Q: Which surface of the target does the binder cover? The target is a DUF4440 domain-containing protein from Gemmatimonadota, and the binder is a minibinder of 63 residues. The two starting sequences are:
Target: MLRRASTPLLLSIVSLAPLQAHAQVTAELDALWADVARSVATGDADLYLSTYHPDAIFVSARRGITRTVAEDVEANRAAWNDTRDGRARRSVEFRFTERLNNATSAHEVGIFRYASTESDGTTRVALIHFEAALVKKDGVWLQLLELQTSDATTAEWEAAR
Starting binder: DDDDDIDERKLRKMMRLLSIIEAILEDAEGDGFPGDKLKKRLKKLKKMLKRMFKEEMKKMKKR

Here is the predicted structure of the unmutated complex.
């Protein structure tokens, strides 16, 4: 009795491509935010700048400030060096309330928690609402605009992810 | 007066940033851009950046 040959049904990966693309973009953006957090924690201003487009703009609406990111880093070079050299401790944690993206662009809305400890033990914590616009250029995600809008409450922070 | 802290480099960077955002929005309108919501958010940010550029230009003209 001859066995019938079975033709294997090819499973198309095309039907899963959009889900894999969204997961890939989210993982890439999470890696960017992890780089930002690491740069702050280690006082690595060059790593921090590398997460931004060279023309990136920083806006603090709560403070009434508009600066290029490069200008802001240079204005705070001593503080970056203090963290790098262990004279101060700084950290940032990001949580999000809305994340929109496609393969090449993103708008992310969230709250960050910035903490600092000076050499005298003084500690400050800030919870800040922020938005970021990002672009993927030559395979690398870069922040174009960071807007810090207002102070956030502890309840808002706890509710964000 | 407060334009003493602002140089022409900041204005050029703001102009280039606006151009980048406009290019993103043009690509989105041309080819199946997923999510009208992302497009709307980027348009809002562009409007904000345009307003801020005008404010910085006004400060610079007081010189």
């Amino acid at each position: 009795m001859l066995r019938r040959a079975s033709t294997p049904l090819l499973l198309s990966i095309v039907s899963l491509a959009p889900l894999q693309a969204h997961a890939q973009v989210t993982a890439e953006l999470d890696a960017l935010w992890a780089d930002v957090a690491r740069s702050v924690a280690t006082g690595d201003a060059d790593l921090y700048l590398s997460t931004y487009h060279p023309d990136a703009i920083f806006v603090s609406a709560r403070r009434g400030i508009t600066r290029t990111v490069a200008e802001d880093v240079e204005a705070n070079r001593a503080a970056w060096n203090d963290t790098r050299d262990g004279r101060a401790r700084r950290s940032v944690e990001f949580r999000f309330t809305e994340r929109l993206n496609n393969a090449t662009s993103a708008h992310e809305v969230g709250i960050f928690r910035y903490a600092s400890t000076e050499s005298d033990g003084t500690t400050r914590v800030a919870l800040i609402h922020f938005e970021a616009a990002l672009v993927k250029k030559d395979g690398v995600w870069l922040q174009l605009l960071e807007l810090q809008t207002s102070d956030a409450t502890t309840a808002e922070w706890e509710a964000a992810r | 007066d407060d334009d003493d802290d602002i140089d022409e480099r900041k204005l050029r960077k703001m102009m280039r940033l606006l151009s980048i955002i406009e290019a993103i929005l043009e690509d989105a309108e041309g080819d199946g851009f997923p999510g009208d919501k992302l497009k709307k958010r980027l348009k809002k940010l562009k409007k904000m950046l345009k307003r801020m550029f005008k404010e910085e230009m006004k400060k610079m003209k007081k010189r």

A: Mostly a face built from strands. Its greasy middle includes target residues I57, V59, L100, L144, L145 and L147, and around these lie polar and charged ones: D55, E71, E98, H107 and E131. Two binder helices lie on this face. In helix 1, K10, K13 and R16 reach the polar edge, while M14, L17, I20 and I24 pack on or near the greasy middle. In helix 2, K37 and R41 pair with target E98, and L38, L45, M48 and M52 add packing. All of this, structures and changes in binding alike, is computed by a model; none of it has been measured.

Q: Trial 1 starts from that design as the baseline. What does R to K at position 41, in helix 2, do?

A: Predicted affinity decreases sharply, and the baseline stays. R41 forms a salt bridge with target E98 and packs on target H107. For K41 the model settles on no dependable placement, so there are no new contacts to compare. Lysine keeps the positive charge, so charge alone doesn't account for the drop.

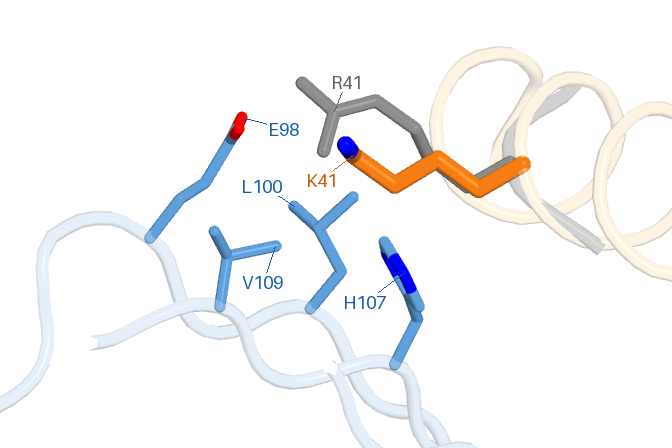
R to K at position 41, laid onto the earlier design's pose, with the old side chain gray, the new one orange and target E98, L100, H107 and V109 blue. Only one of the repeated predictions is pictured each time, with dashes for its possible hydrogen bonds; the text goes by what most predictions agree on, which may be fewer bonds.

Q: Trial 2 puts a different side chain there: R to L at position 41. How does it fare?

A: It scores far below the baseline, which is kept. Leucine has no charge to offer target E98, which may contribute, but again the model gives no trustworthy pose, so the contacts can't confirm it.

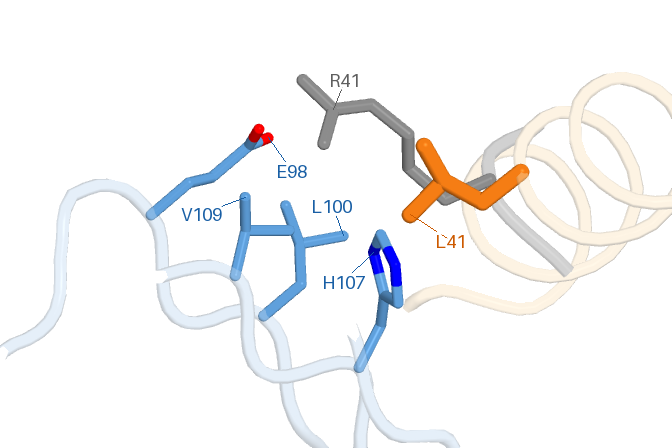
R to L at position 41, with target E98, L100, H107 and V109.

Q: Trial 3 moves one turn along helix 2, with L to N at position 45. What changes?

A: The modelled interface improves by a large margin, and N45 enters the baseline. L45 packs on target H107 and L145. N45 still packs on L145 and adds hydrogen bonds to target H107 and E131. The likely reason is polarity: asparagine can hydrogen-bond with these two polar neighbours, and leucine's side chain can't.

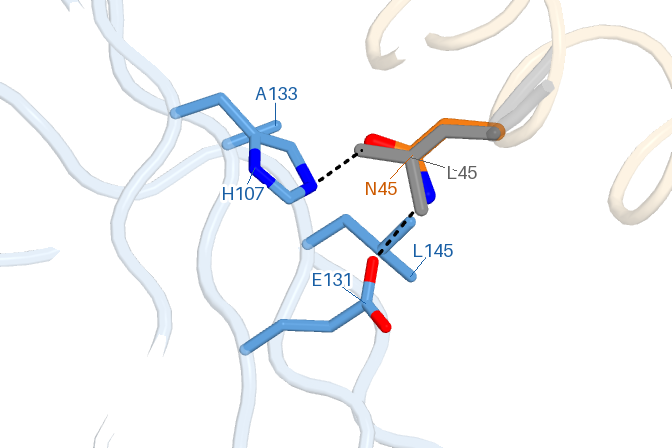
L to N at position 45, with target H107, E131, A133 and L145.

Q: Trial 4, on the baseline with N45, trims helix 1: L to A at position 17. What is the result?

A: This is predicted to improve binding, and A17 is carried forward. L17 packs on target I57 and L144; the smaller A17 keeps only L144. Other binder residues shift, however. L49 now packs on I57, I21 packs on L144, and K10 gains a salt bridge with target E71, while L38 loses its packing on N102. One plausible reading is that a smaller side chain lets its neighbours settle closer to the greasy patch.

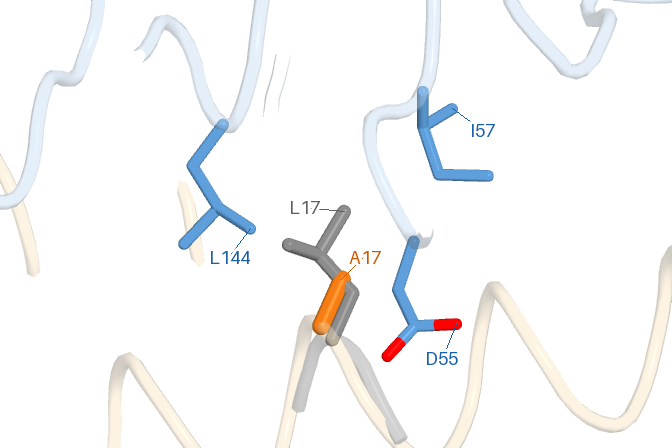
L to A at position 17, with target D55, I57 and L144.

Q: Trial 5 turns to the loop between the helices, with D to R at position 31. Does the baseline hold?

A: It does, because predicted affinity falls steeply. D31 has no steady contact with the target, and with R31 the model finds no placement it can stand behind. The contacts therefore don't explain the fall.

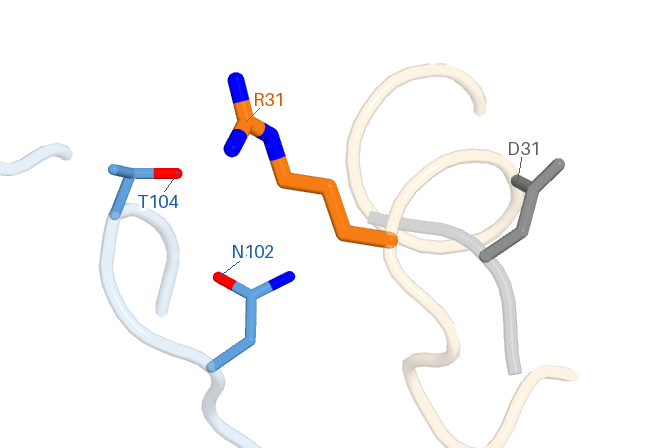
D to R at position 31, with target N102 and T104.

Q: Trial 6 combines three substitutions: K to R at position 10 and R to S at position 16, both in helix 1, and K to P at position 37 in helix 2. What do they do together?

A: Together they score below the baseline, which stands. R10 keeps everything K10 has: a hydrogen bond to the backbone of target T66, packing on T68 and the salt bridge with E71. S16 swaps a salt bridge with target D55 for a hydrogen bond. P37 still packs on target L100 but loses the salt bridge with E98, and K13 loses its own with D55. Fewer charge pairs may be part of the cause, though the trial can't say which substitution is to blame.

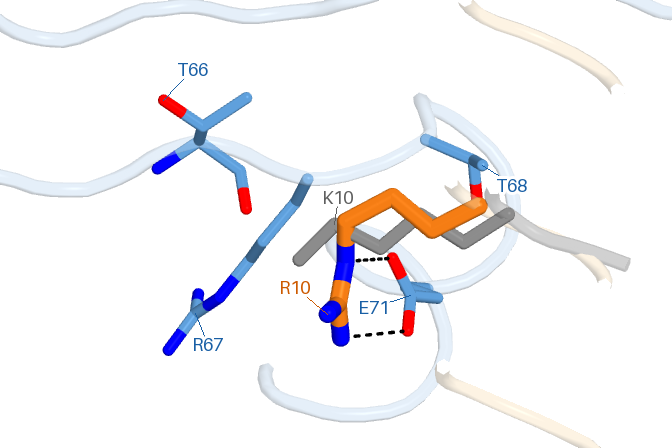
K to R at position 10, with target T66, R67, T68 and E71.

Q: Trial 7 also makes three: I to R at position 6 and I to L at position 24 in helix 1, and M to L at position 52 in helix 2. Where does that land?

A: Above the baseline, so R6, L24 and L52 all join it. Neither I6 nor R6 makes a steady contact. L24 keeps the packing on target S105 and adds V135, and L52 packs on target V59 as M52 does. L38 regains N102, while K13 loses its salt bridge with D55. The extra greasy packing may help, but no single substitution can claim the gain.

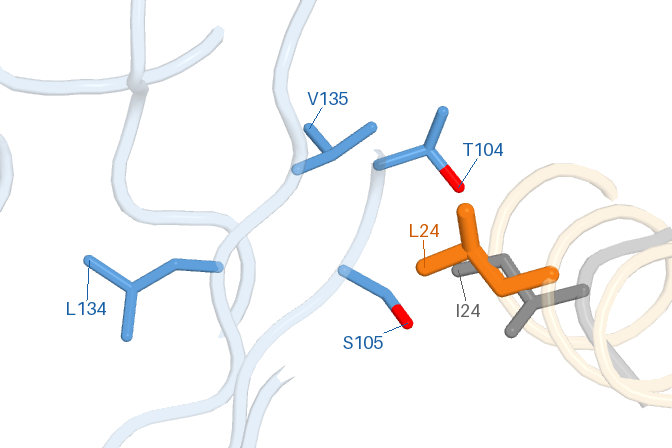
I to L at position 24, with target T104, S105, L134 and V135.

Q: Trial 8, on this new baseline, joins D to T at position 2, near the start of helix 1, F to G at position 33 in the loop, and R to K at position 41. What follows?

A: The set is predicted to impair binding, and the baseline is unchanged. Positions 2 and 33 lack steady target contacts before and after. K41 keeps both the salt bridge with target E98 and the packing on H107, and K13 even regains its salt bridge with D55. Nothing in the contacts accounts for the loss.

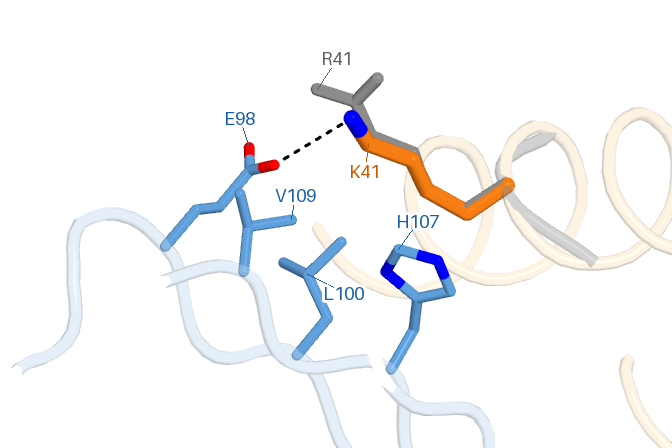
R to K at position 41, with target E98, L100, H107 and V109.

Q: Trial 9 keeps R to K at position 41 but pairs it with D to T at position 4 in helix 1 and K to M at position 61, near the end of helix 2. How does this set compare?

A: Predicted affinity is about level, and the baseline remains. Positions 4 and 61 don't steadily touch the target in either version. K41 holds its salt bridge with target E98 and its packing on H107, and adds packing on L100, so the similar result fits the similar contacts.

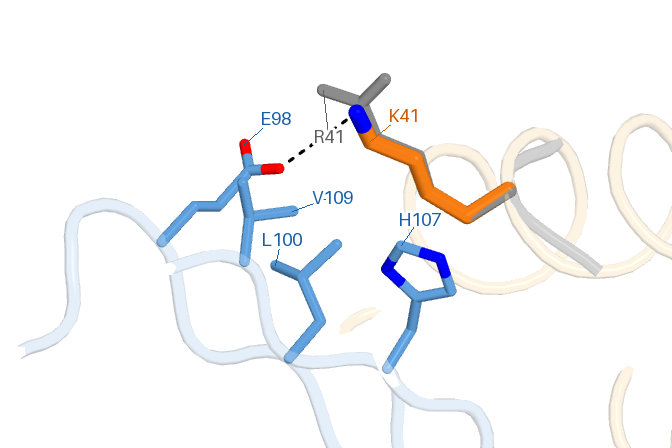
R to K at position 41, with target E98, L100, H107 and V109.

Q: Trial 10 returns to D to R at position 31, now on the baseline with R6, A17, L24, N45 and L52. Does the new background matter?

A: Not to the outcome: predicted affinity again drops sharply, and D31 stays. This time the model does place the variant, and both D31 and R31 only graze target N102. The contacts are the same, so the cause lies in something they don't show.

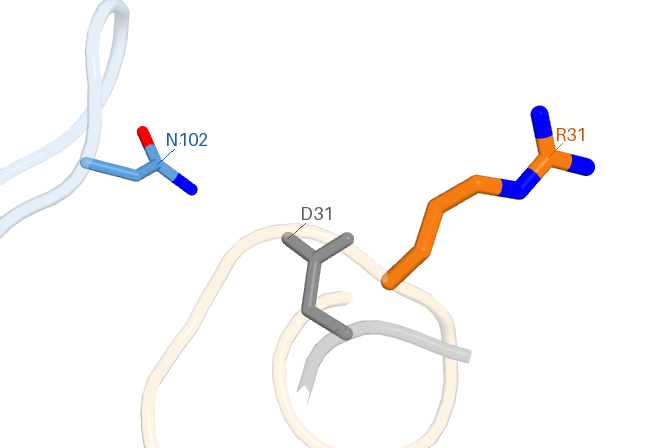
D to R at position 31, with target N102.

Q: Trial 11 makes a small cut in helix 2: L to V at position 49. What happens?

A: The modelled interface deteriorates, and L49 is retained. L49 packs on target I57, whereas V49 packs on L145 instead. Valine is just as greasy but shorter, so it probably can't fill the space beside I57 as well.

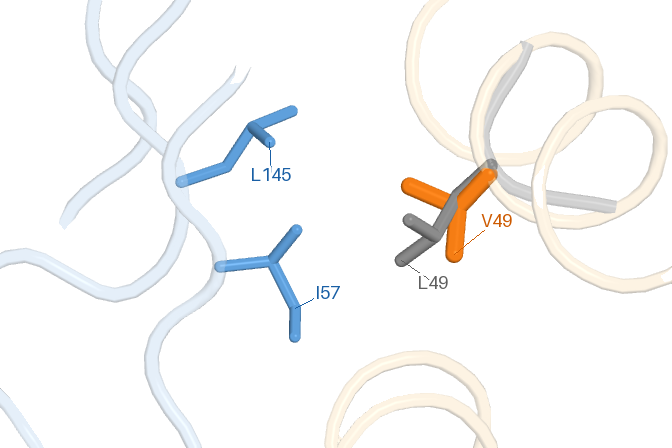
L to V at position 49, with target I57 and L145.

Q: Trial 12 groups I to L at position 21 in helix 1 with R to K at position 41 and M to K at position 57, both in helix 2. What is the verdict?

A: Predicted binding barely moves, so the baseline is kept. L21 packs on target L144 as I21 does, which is unsurprising for two greasy side chains of equal size. K41 repeats the contacts of R41, and position 57 has no steady contact with either residue.

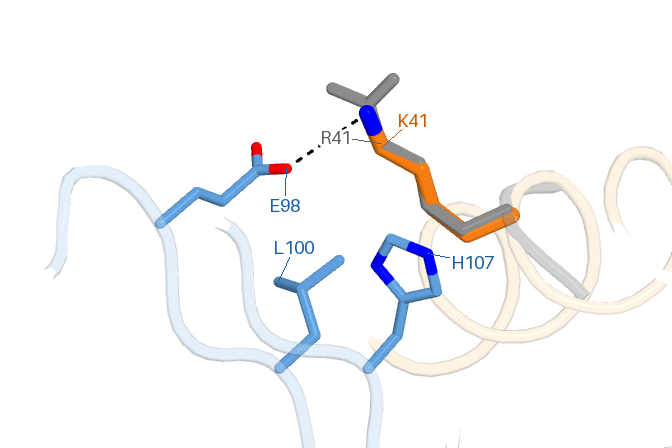
R to K at position 41, with target E98, L100 and H107.

Q: Trial 13 tests R to K at position 41 by itself on the current baseline. What does it show?

A: It scores much the same as the baseline, which doesn't change. K41 keeps the salt bridge with target E98 and the packing on H107, and also packs on L100. Both side chains are long and positively charged, which fits the result. The heavy loss in trial 1 therefore seems to depend on the starting background.

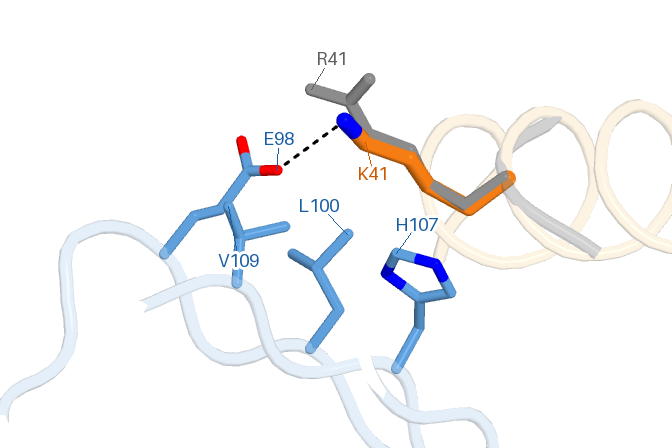
R to K at position 41, with target E98, L100, H107 and V109.

Q: Trial 14 offers the loop another side chain: D to T at position 31. Is it like arginine?

A: No, predicted affinity stays roughly where it is, and D31 remains in the baseline. T31 loses even the faint touch on target N102, at no clear cost. Since threonine is also uncharged, losing the negative charge can't be the whole problem with R31; arginine's bulk or positive charge is the likelier culprit.

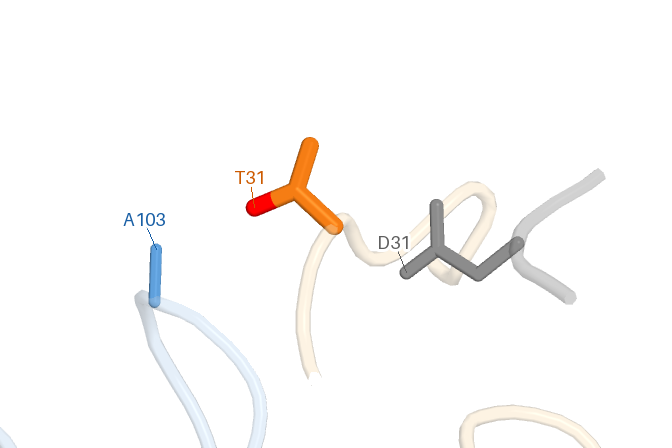
D to T at position 31, with the old binder laid onto the new pose and target A103 drawn.

Q: Trial 15 unites K to R at position 10, R to K at position 41 and M to I at position 48, the last in helix 2. How does the trio do?

A: Far worse than the baseline, which stays. R10 keeps its hydrogen bond to the backbone of target T66 and gains a salt bridge with E71; R6 packs on E71, and K13 pairs with D55. K41 keeps its contacts. Against that, M48 packs on target L145 and L147, while I48 only brushes L147. That lost packing is a reasonable suspect, but the trial doesn't isolate it.

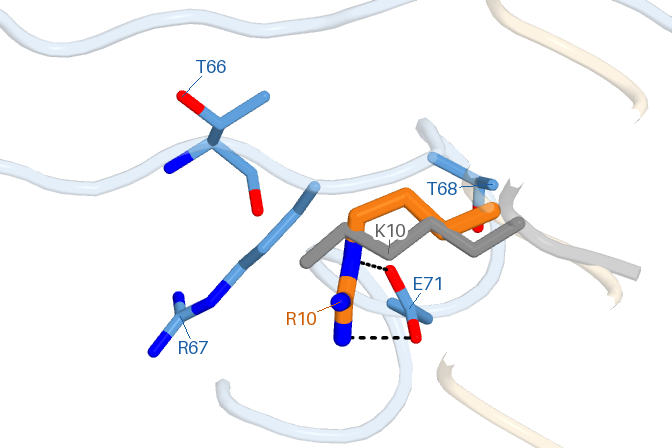
K to R at position 10, with target T66, R67, T68 and E71.

Q: Trial 16 leaves M48 in place and combines E to A at position 8 in helix 1 with K to R at position 10 and R to K at position 41. Does that work?

A: It is predicted to impair binding, and the baseline holds. Position 8 has no steady target contact before or after. R10 again adds a salt bridge with target E71, R6 packs on E71, K13 pairs with D55, and K41 gains packing on L100. The contacts look richer, yet the prediction is poorer, and they don't reveal why.

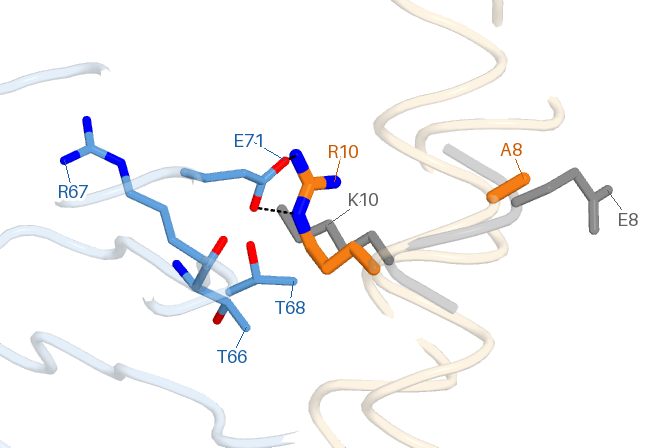
K to R at position 10 and E to A at position 8, with target T66, R67, T68 and E71.

Q: Trial 17 removes the charge at one site: R to Q at position 41. What is the effect?

A: Predicted affinity is essentially unchanged, and R41 is kept. Q41 still packs on target H107 but has no salt bridge with E98. In this background, that charge pair seems to add little.

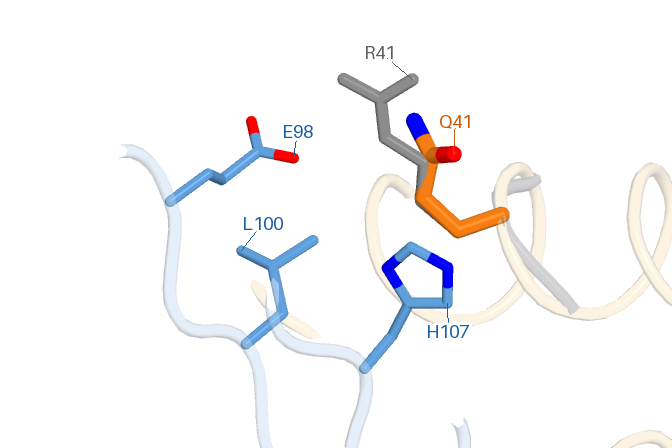
R to Q at position 41, with target E98, L100 and H107.

Q: Trial 18 tries an aromatic ring there: R to H at position 41. Any different?

A: Hardly: it scores on a par with the baseline, which stands. H41 replaces the salt bridge with a hydrogen bond to target E98 and keeps the packing on H107. A polar ring appears to suit this spot about as well as a long charged chain.

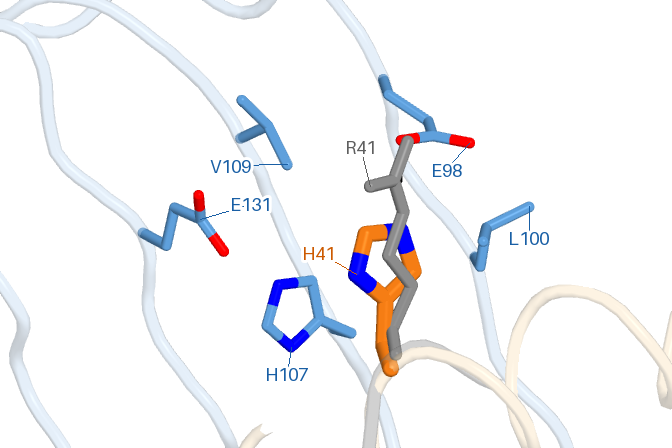
R to H at position 41, with target E98, L100, H107, V109 and E131.

Q: That is the last trial. Which design is the overall best, and how does it compare with the start?

A: It is the baseline set in trial 7, carrying R6, A17, L24, N45 and L52. It scores far above the starting design, with a confidently modelled interface. Whether it really binds is unknown.
Best design: DDDDDRDERKLRKMMRALSIIEALLEDAEGDGFPGDKLKKRLKKNKKMLKRLFKEEMKKMKKR

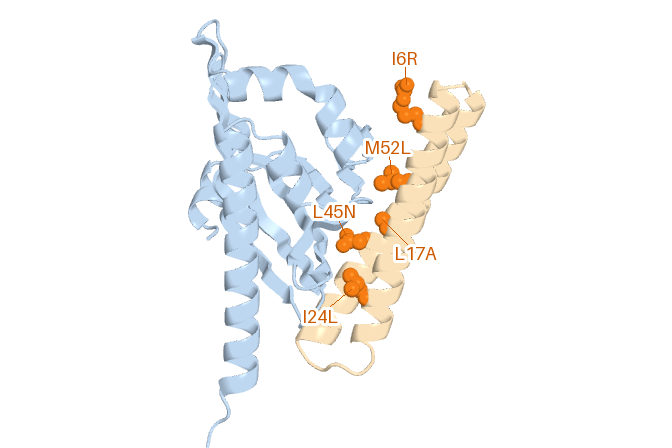
The whole final complex, with the target pale blue, the binder pale orange and the side chains that differ from the start as orange spheres.

Q: What, then, does this target want from a binder?

A: The predictions favor two helices with greasy side chains over the middle of the face and polar ones where the target is polar. The clearest lesson is position 45, where asparagine reaches target H107 and E131 and still packs on L145. In helix 1, position 17 favors a small alanine, with I21 and L49 covering target L144 and I57. Position 49 favors leucine over the shorter valine.

Other lessons are less certain. L24 and L52 arrive together with R6, so their shares are unknown. M48 looks worth keeping for its packing on target L145 and L147, though isoleucine is tried only alongside other substitutions. R16 and K37 pair with target D55 and E98, but their replacements are tested only as a group. K10 holds the backbone of T66, and each set containing R10 scores lower, even when a salt bridge with E71 appears. An added charge pair is thus no guarantee of a better prediction.

Position 41 is tolerant in the improved background, where K, Q and H all match R, but K and L both fail in the starting one. In the loop, avoid arginine at position 31: it fails in both backgrounds tested, while threonine is harmless in the one where it is tried.